Redesigning a minibinder for plant eIF5A

The starting design is a 70-residue minibinder that rests two helices against eukaryotic translation initiation factor 5A (eIF5A) from land plants. All structures and outcomes here are computed predictions; no binding was measured.

Target sequence: MSDEEHHFEHKAESGASKTYPQQAGTIRKNSYIVIKGRPCKVVEVSTSKTGKHGHAKCHFVGIDIFTGKKLEDIVPSSHNCDVPEVVRTDYQLIDISEDGFVSLLTESGETKDDLRLPTDEPLHTQIKDGFAEGKDLIMTVMSAMGEEQICAVKDIGPK

Starting binder: MKEKEKEKEKKKEKEIERLLRKMERLARIYEVFIAKLKRKGDEEGIEKVEKYFEKKFGEALEELLEVIAQ

This is the structural model for those sequences.
């Protein structure tokens, strides 16, 4: 049981599926937290005492890093929250298929063909127009908790 | 007539140009990646990139030859 979980951990590090515990009272704005099973970036943190016992509680407001939806949670400051590992990997764009799939290549020679163009209009347009003009484009793929999404593009040119 | 023949030839020329640009892009990207991997001494990465681009380039070339044969 434990050896199988450690082997999966080695494979999961490249795909960013891990979370780790952190005390709620130590989580700051602009870090990450899991809220309702979703990886979120913290945009607000406040602490208050609630009830007659005076126990401190943290109110987190986060933005789901994939969907952009706002999520909130209230957690006792002494309790652990889950914090997702968030990984960003750069790929060079090789091709865009007719059905909107992208062919990506890392510096190490790893290929990735299973992602579609993003639906975010400015990003989608930037990628399609840059590719059609023959630009060399670097795609940033964000990965967390077993999910992946193209989140950025930049033009580095042929040189 | 002549008009239909010109229209068909224009479409063929455009498709040939598209495929040539694709092949040129593939060759350029391949050369950059192989040079980088050779500087690192990454033999496994070189083999992966060579196999991947051989496939992609071969697919584009076959498509080009089919268009030319029309």
């Amino acid at each position: 049981m434990s050896d199988e979980e450690h082997h999966f951990e080695h494979k999961a590090e490249s795909g960013a599926s891990k979370t780790y515990p952190q005390q709620a009272g130590t989580i700051r704005k602009n870090s990450y937290i899991v809220i309702k099973g979703r990886p979120c970036k913290v945009v607000e943190v406040s602490t208050s005492k609630t009830g007659k016992h005076g126990h401190a509680k943290c109110h987190f407001v986060g933005i789901d890093i994939f969907t952009g939806k706002k999520l909130e949670d209230i957690v006792p400051s002494s309790h652990n929250c889950d914090v997702p590992e968030v990984v960003r990997t750069d790929y060079q764009l090789i091709d865009i298929s007719e059905d909107g799939f992208v062919s990506l290549l890392t510096e190490s020679g790893e290929t990735k063909d299973d992602l579609r163009l993003p639906t975010d209009e400015p990003l989608h347009t930037q990628i399609k127009d840059g590719f059609a003009e023959g630009k060399d484009l670097i795609m940033t793929v964000m990965s967390a908790m077993g999910e992946e999404q193209i989140c950025a593009v930049k033009d580095i040119g042929p040189k | 007539m002549k008009e239909k023949e010109k229209e068909k030839e224009k479409k063929k020329e455009k498709e040939i140009e598209r495929l040539l640009r694709k092949m040129e892009r593939l060759a350029r990207i391949y050369e950059v990646f192989i040079a980088k991997l050779k500087r690192k001494g990454d033999e496994e990465g070189i083999e992966k990139v060579e196999k991947y681009f051989e496939k992609k380039f071969g697919e584009a070339l076959e498509e080009l030859l089919e268009v030319i044969a029309q």

On binder helix 1, I29 meets the target's strand residue I94, F33 covers Q92 and L105 to E107, and R25 leans against F131. K22 and R28 form salt bridges with D95 and D136. On helix 2, V49 meets G109, F53 meets L105, K48 pairs with E110, and Y52 lies against T111 and hydrogen-bonds to D113.

Residues numbered up to 70 here belong to the binder, and higher ones to the target. Each variant is made from and compared with the baseline, the best design so far.

Variant 1. What do L26M, I29N and K48Y do? Result: computed binding goes down, and the variant has no reliable placement. Asparagine puts a polar group where I29 meets hydrophobic I94, and tyrosine cannot supply K48's charge to E110. Either could be costly.

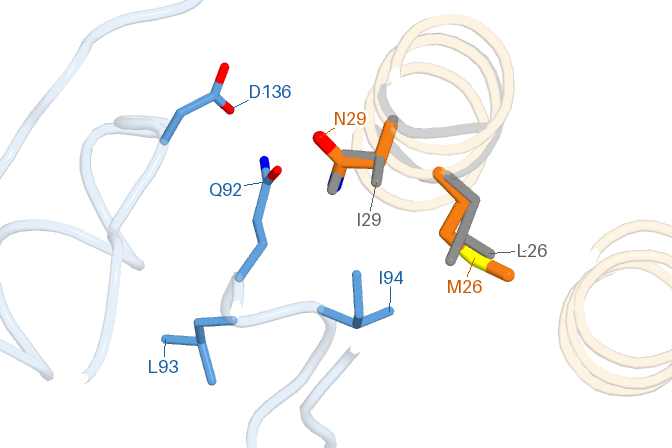
I29N and L26M overlaid on the earlier pose near Q92, L93, I94 and D136, with old side chains gray, new ones orange and target residues blue. Here and below, any dashes link polar atoms that lie close in one sampled model; the text follows the consensus of the predictions, so the two can differ.

Variant 2. What happens with F33A, Y52F and K56L? Result: computed binding holds about level, so the baseline stays. A33 only grazes L105, giving up the ring's broad contact. F52 loses the hydrogen bond to D113 but reaches I94 and S103, and L56 settles against S103. Gains and losses may cancel.

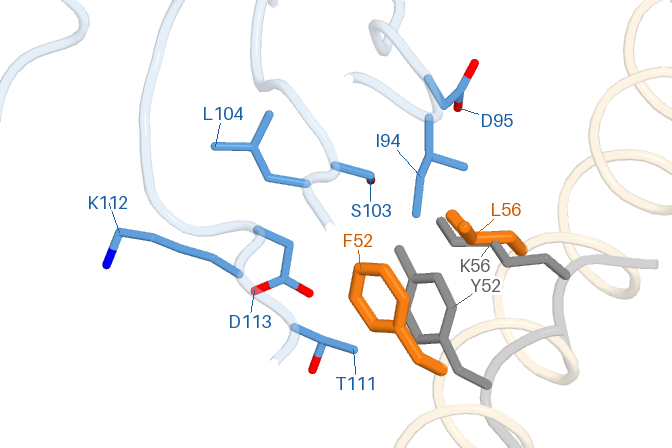
Y52F and K56L near target I94, S103, T111 and D113.

Variant 3. How do R25W and L37Y fare on helix 1? Result: computed binding drops. The baseline's R25 lies against F131, while L37 skims the E107–S108 loop. Bulky rings may fit these places poorly, but the variant's pose is too uncertain to tell.

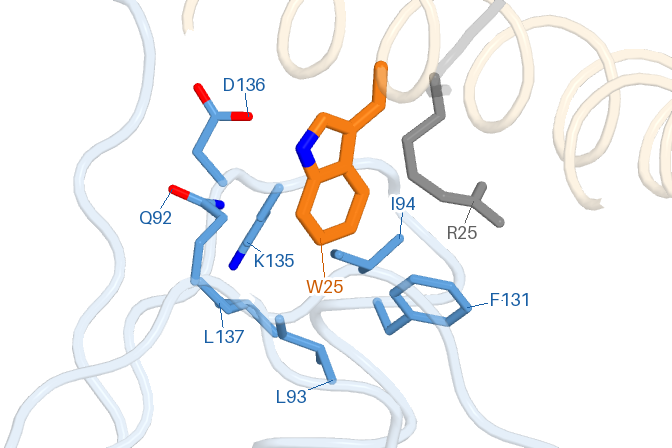
R25W near target I94, F131, K135 and D136.

Variant 4. What about L37K, K40R and Y52R? Result: computed binding changes little, and the baseline stands. The binder shifts, and R52 leaves T111 and D113 for a salt bridge with E110 and a hydrogen bond to the S108 backbone. K48 loses E110 and F53 loses L105, suggesting an even trade. Neither K37 nor R40 keeps a lasting contact.

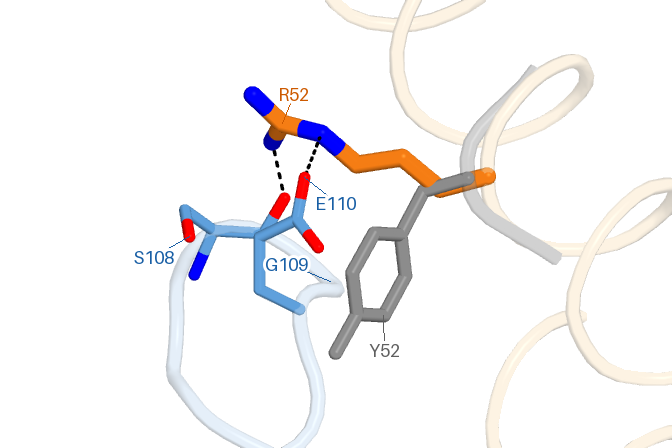
Y52R near S108, G109 and E110, with the old binder overlaid on the new pose.

Variant 5. What comes of R28Y, I29W and L37K? Result: computed binding falls, with no dependable pose. Tyrosine cannot replace R28's salt bridge with D136, and tryptophan may be too large beside I94.

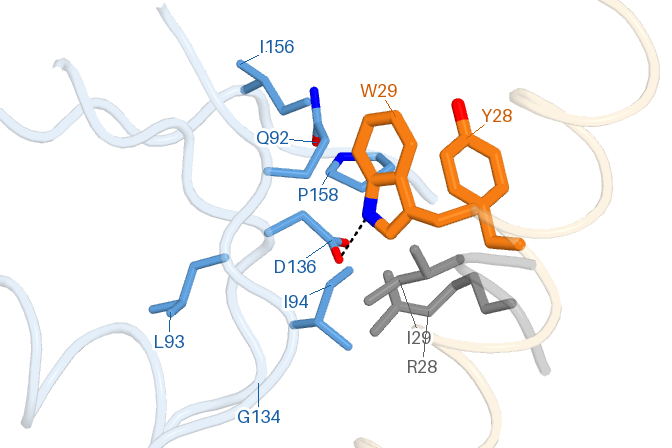
I29W and R28Y near target Q92, I94 and D136.

Variant 6. What does F33T do alone? Result: computed binding goes up, making this the baseline. Threonine keeps contact with L105 while giving up Q92, T106 and E107, and binder Y52 now reaches I94. The smaller side chain may let the helices seat better against the strands.

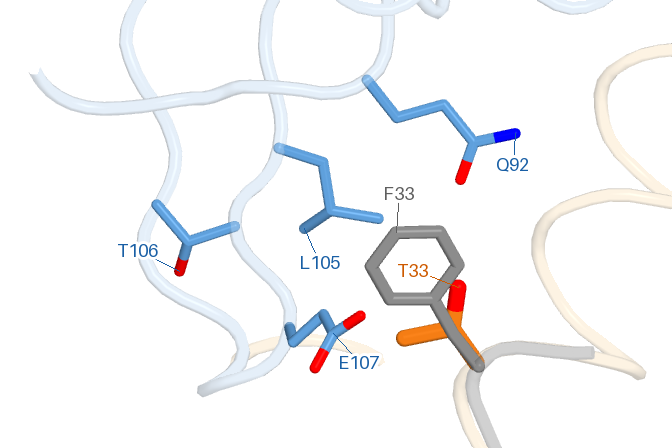
F33T near target Q92, L105, T106 and E107.

Variant 7. How does L37Q fare? Result: computed binding goes down, and the binder's position becomes uncertain. In the baseline, L37 rests against loop residue S108. A polar amide may be a poor substitute for that nonpolar surface.

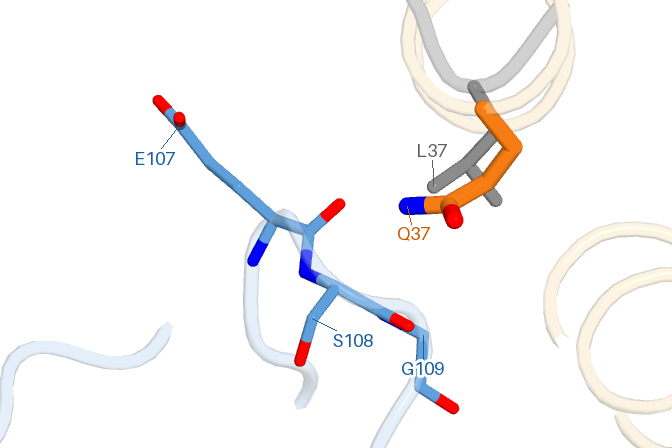
L37Q overlaid on the earlier pose near E107, S108 and G109.

Variant 8. What follows from K22M and I29V? Result: computed binding falls sharply, and no trustworthy pose emerges. Methionine removes the charge that pairs with D95, while valine offers less surface to Q92 and I94. Their effects cannot be separated.

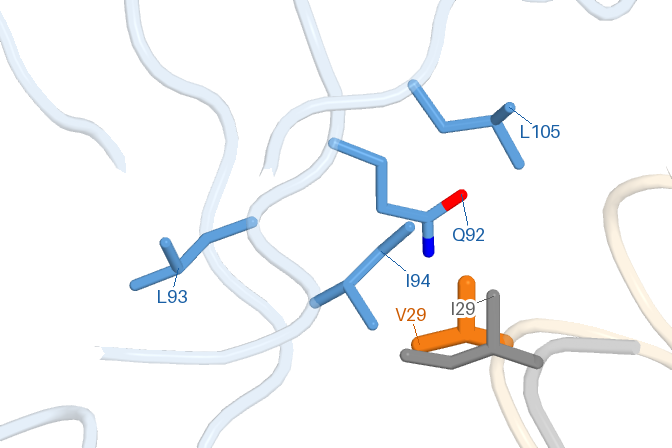
I29V near target Q92, L93, I94 and L105.

Variant 9. What do E15H, R25K and L37M do together? Result: computed binding declines. H15 removes a negative charge near E98, which should help. However, K25 swaps arginine's contact with F131 for a hydrogen bond to the K135 backbone, and M37 only brushes the loop that L37 rests against. The lost packing may outweigh the relief.

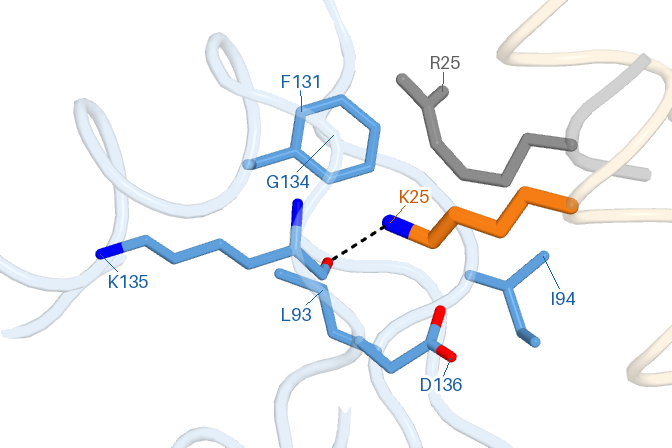
R25K near target F131, K135 and D136.

Variant 10. What happens with R21L, I29T and T33W? Result: computed binding goes far down, leaving the pose unresolved. R21 has no lasting target contact to lose. Likelier causes are threonine's hydroxyl beside I94 or tryptophan's bulk over L105.

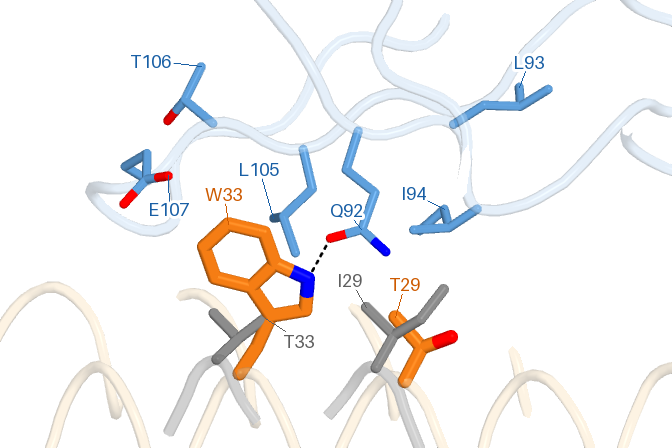
T33W and I29T near target Q92, I94 and L105.

Variant 11. What about D42T, in the binder's loop, with F53W? Result: computed binding drops steeply, with no credible placement. D42 only grazes S108, whereas F53 covers both I94 and L105. A larger ring may not fit that hydrophobic patch, though the loop mutation could also contribute.

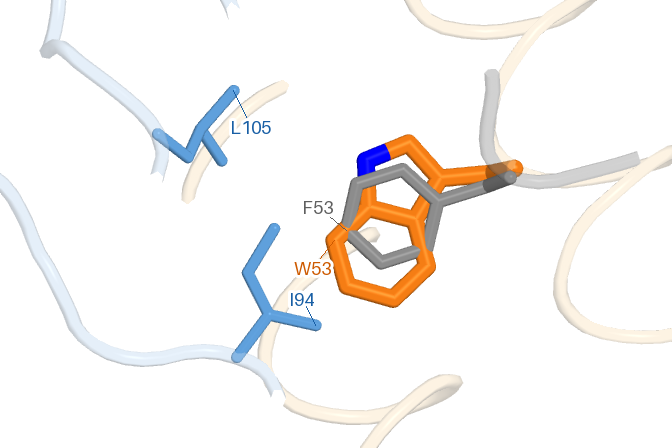
F53W overlaid on the earlier pose near I94 and L105.

Variant 12. How do L26F, K40R and Y52R fare? Result: computed binding is much lower, and the pose is unreliable. Arginine replaces a ring that contacts I94, T111 and D113. Since K40R and Y52R are tolerated in variant 4, the cause may be crowding by F26 near I94, or the different background.

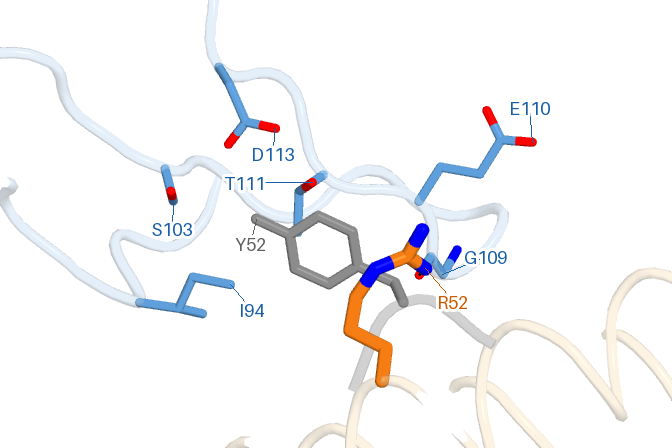
Y52R near target I94, E110, T111 and D113.

Variant 13. What comes of K48R and Y52F on helix 2? Result: computed binding rises, and both mutations join the baseline. R48 keeps the E110 salt bridge and adds a hydrogen bond to the G109 backbone, as its branched, donor-rich tip allows. F52 gives up the hydrogen bond to D113 and lies against I94, S103 and T111. Binder K56 also gains a salt bridge with D95. Either mutation may be responsible.

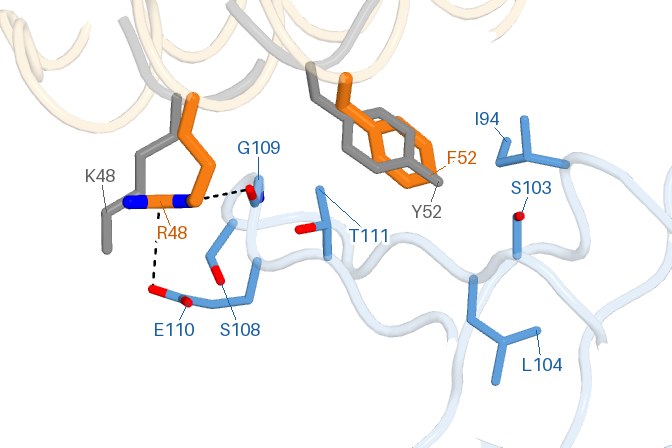
Y52F and K48R near target I94, S103, G109, E110 and T111.

Variant 14. What does I29L do alone? Result: computed binding goes down heavily. Leucine keeps Q92 but loses I94, so its different branching seems to fit this baseline poorly. Elsewhere, K36 loses its salt bridge with E107, and binder E63 approaches the like-charged E98.

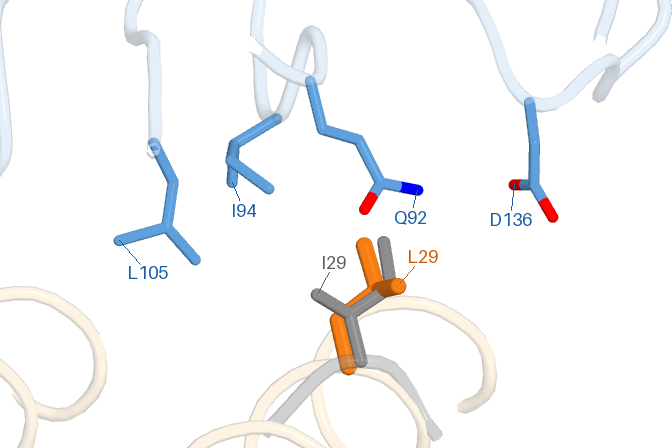
I29L near target Q92, I94, L105 and D136.

Variant 15. What follows from K22R, K36R and G45A? Result: computed binding goes up, and all three are carried forward. R22 preserves the D95 salt bridge, while R36 exchanges lysine's salt bridge with E107 for a hydrogen bond to that residue's backbone. A45 lightly meets S108 and may steady helix 2, since alanine favors helices more than glycine does. No mutation can be credited alone.

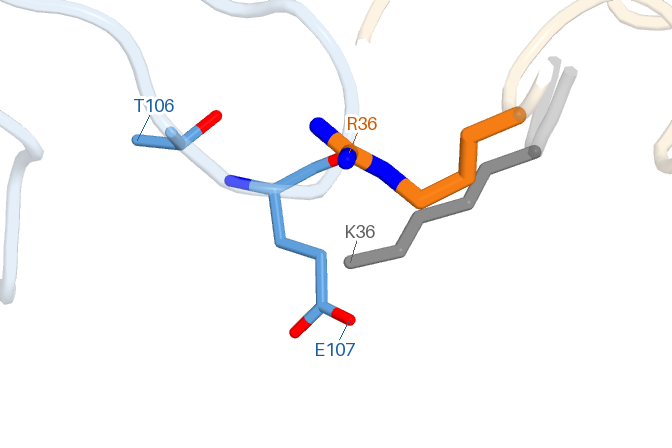
K36R near target T106 and E107.

Variant 16. What happens with R22Y and R28K? Result: computed binding falls a long way. Y22 hydrogen-bonds to D95 and reaches F131, but forfeits the salt bridge. The shorter K28 no longer holds D136. The new contacts apparently cannot make up for the lost charge pairs.

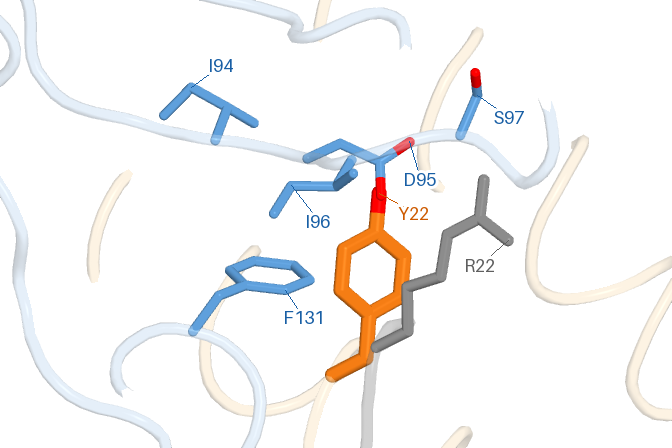
R22Y near target I94, D95 and F131.

Variant 17. What do R21K, I29L and E63R do together? Result: computed binding climbs, and this becomes the baseline. K21, like R21, makes no lasting contact. R63 stays against E98 without glutamate's repulsion, and R18 and R22 gain salt bridges to E98. Unlike in variant 14, L29 keeps contact with I94, so its fit seems to depend on the surrounding design. The charge reversal is a plausible but unisolated source of the gain.

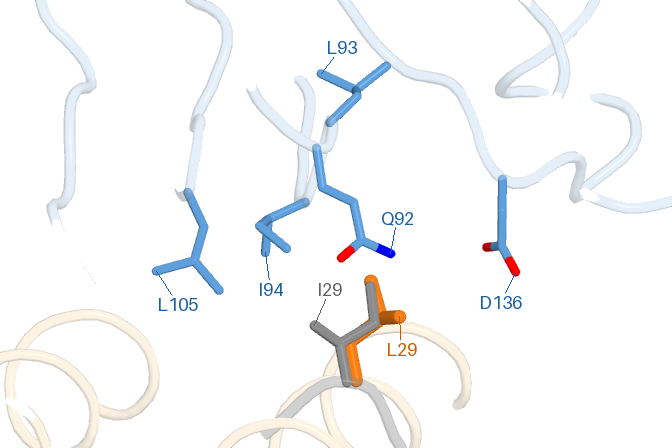
I29L near target Q92, L93, I94, L105 and D136.

Variant 17 is the best design overall, with a confidently modelled interface and computed binding far above the start. It carries R21K, K22R, I29L, F33T, K36R, G45A, K48R, Y52F and E63R.

Final binder: MKEKEKEKEKKKEKEIERLLKRMERLARLYEVTIARLKRKGDEEAIERVEKFFEKKFGEALERLLEVIAQ

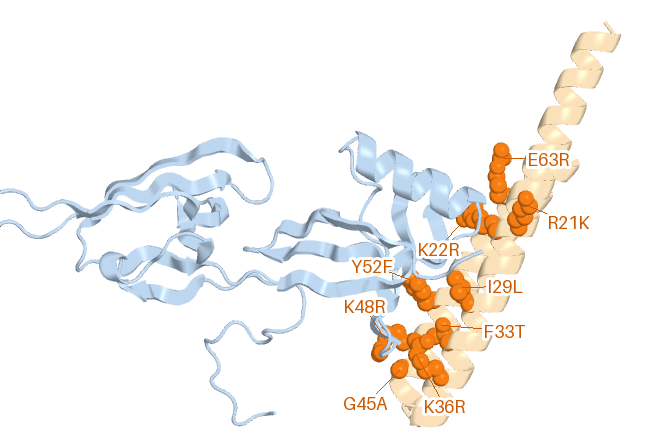
The final complex, with the target pale blue, the binder pale orange and side chains that differ from the start as orange spheres.

What does this target want from a binder? The predictions favor well-fitted nonpolar cover for its I94 and L105: isoleucine or, in the right setting, leucine at binder position 29, phenylalanine at 53 and the small threonine at 33. Beside these, they favor phenylalanine at 52 against S103 and T111, and leucine at 37 by the S108–G109 turn.

Around that center, they favor positive side chains facing the target's acids: arginine at 22 for D95 and E98, at 28 for D136, at 48 for E110 and at 63 near E98, with lysines 55 and 56 by D113. Arginines at 25, 36 and 48 also hydrogen-bond to the target's backbone, and R25 covers F131.

The predictions argue against glutamine at 37. Less firmly, because these come with other mutations, they disfavor tryptophan at 25, 29, 33 or 53, polar residues at 29, and losing the positive charge at 22, 28 or 48.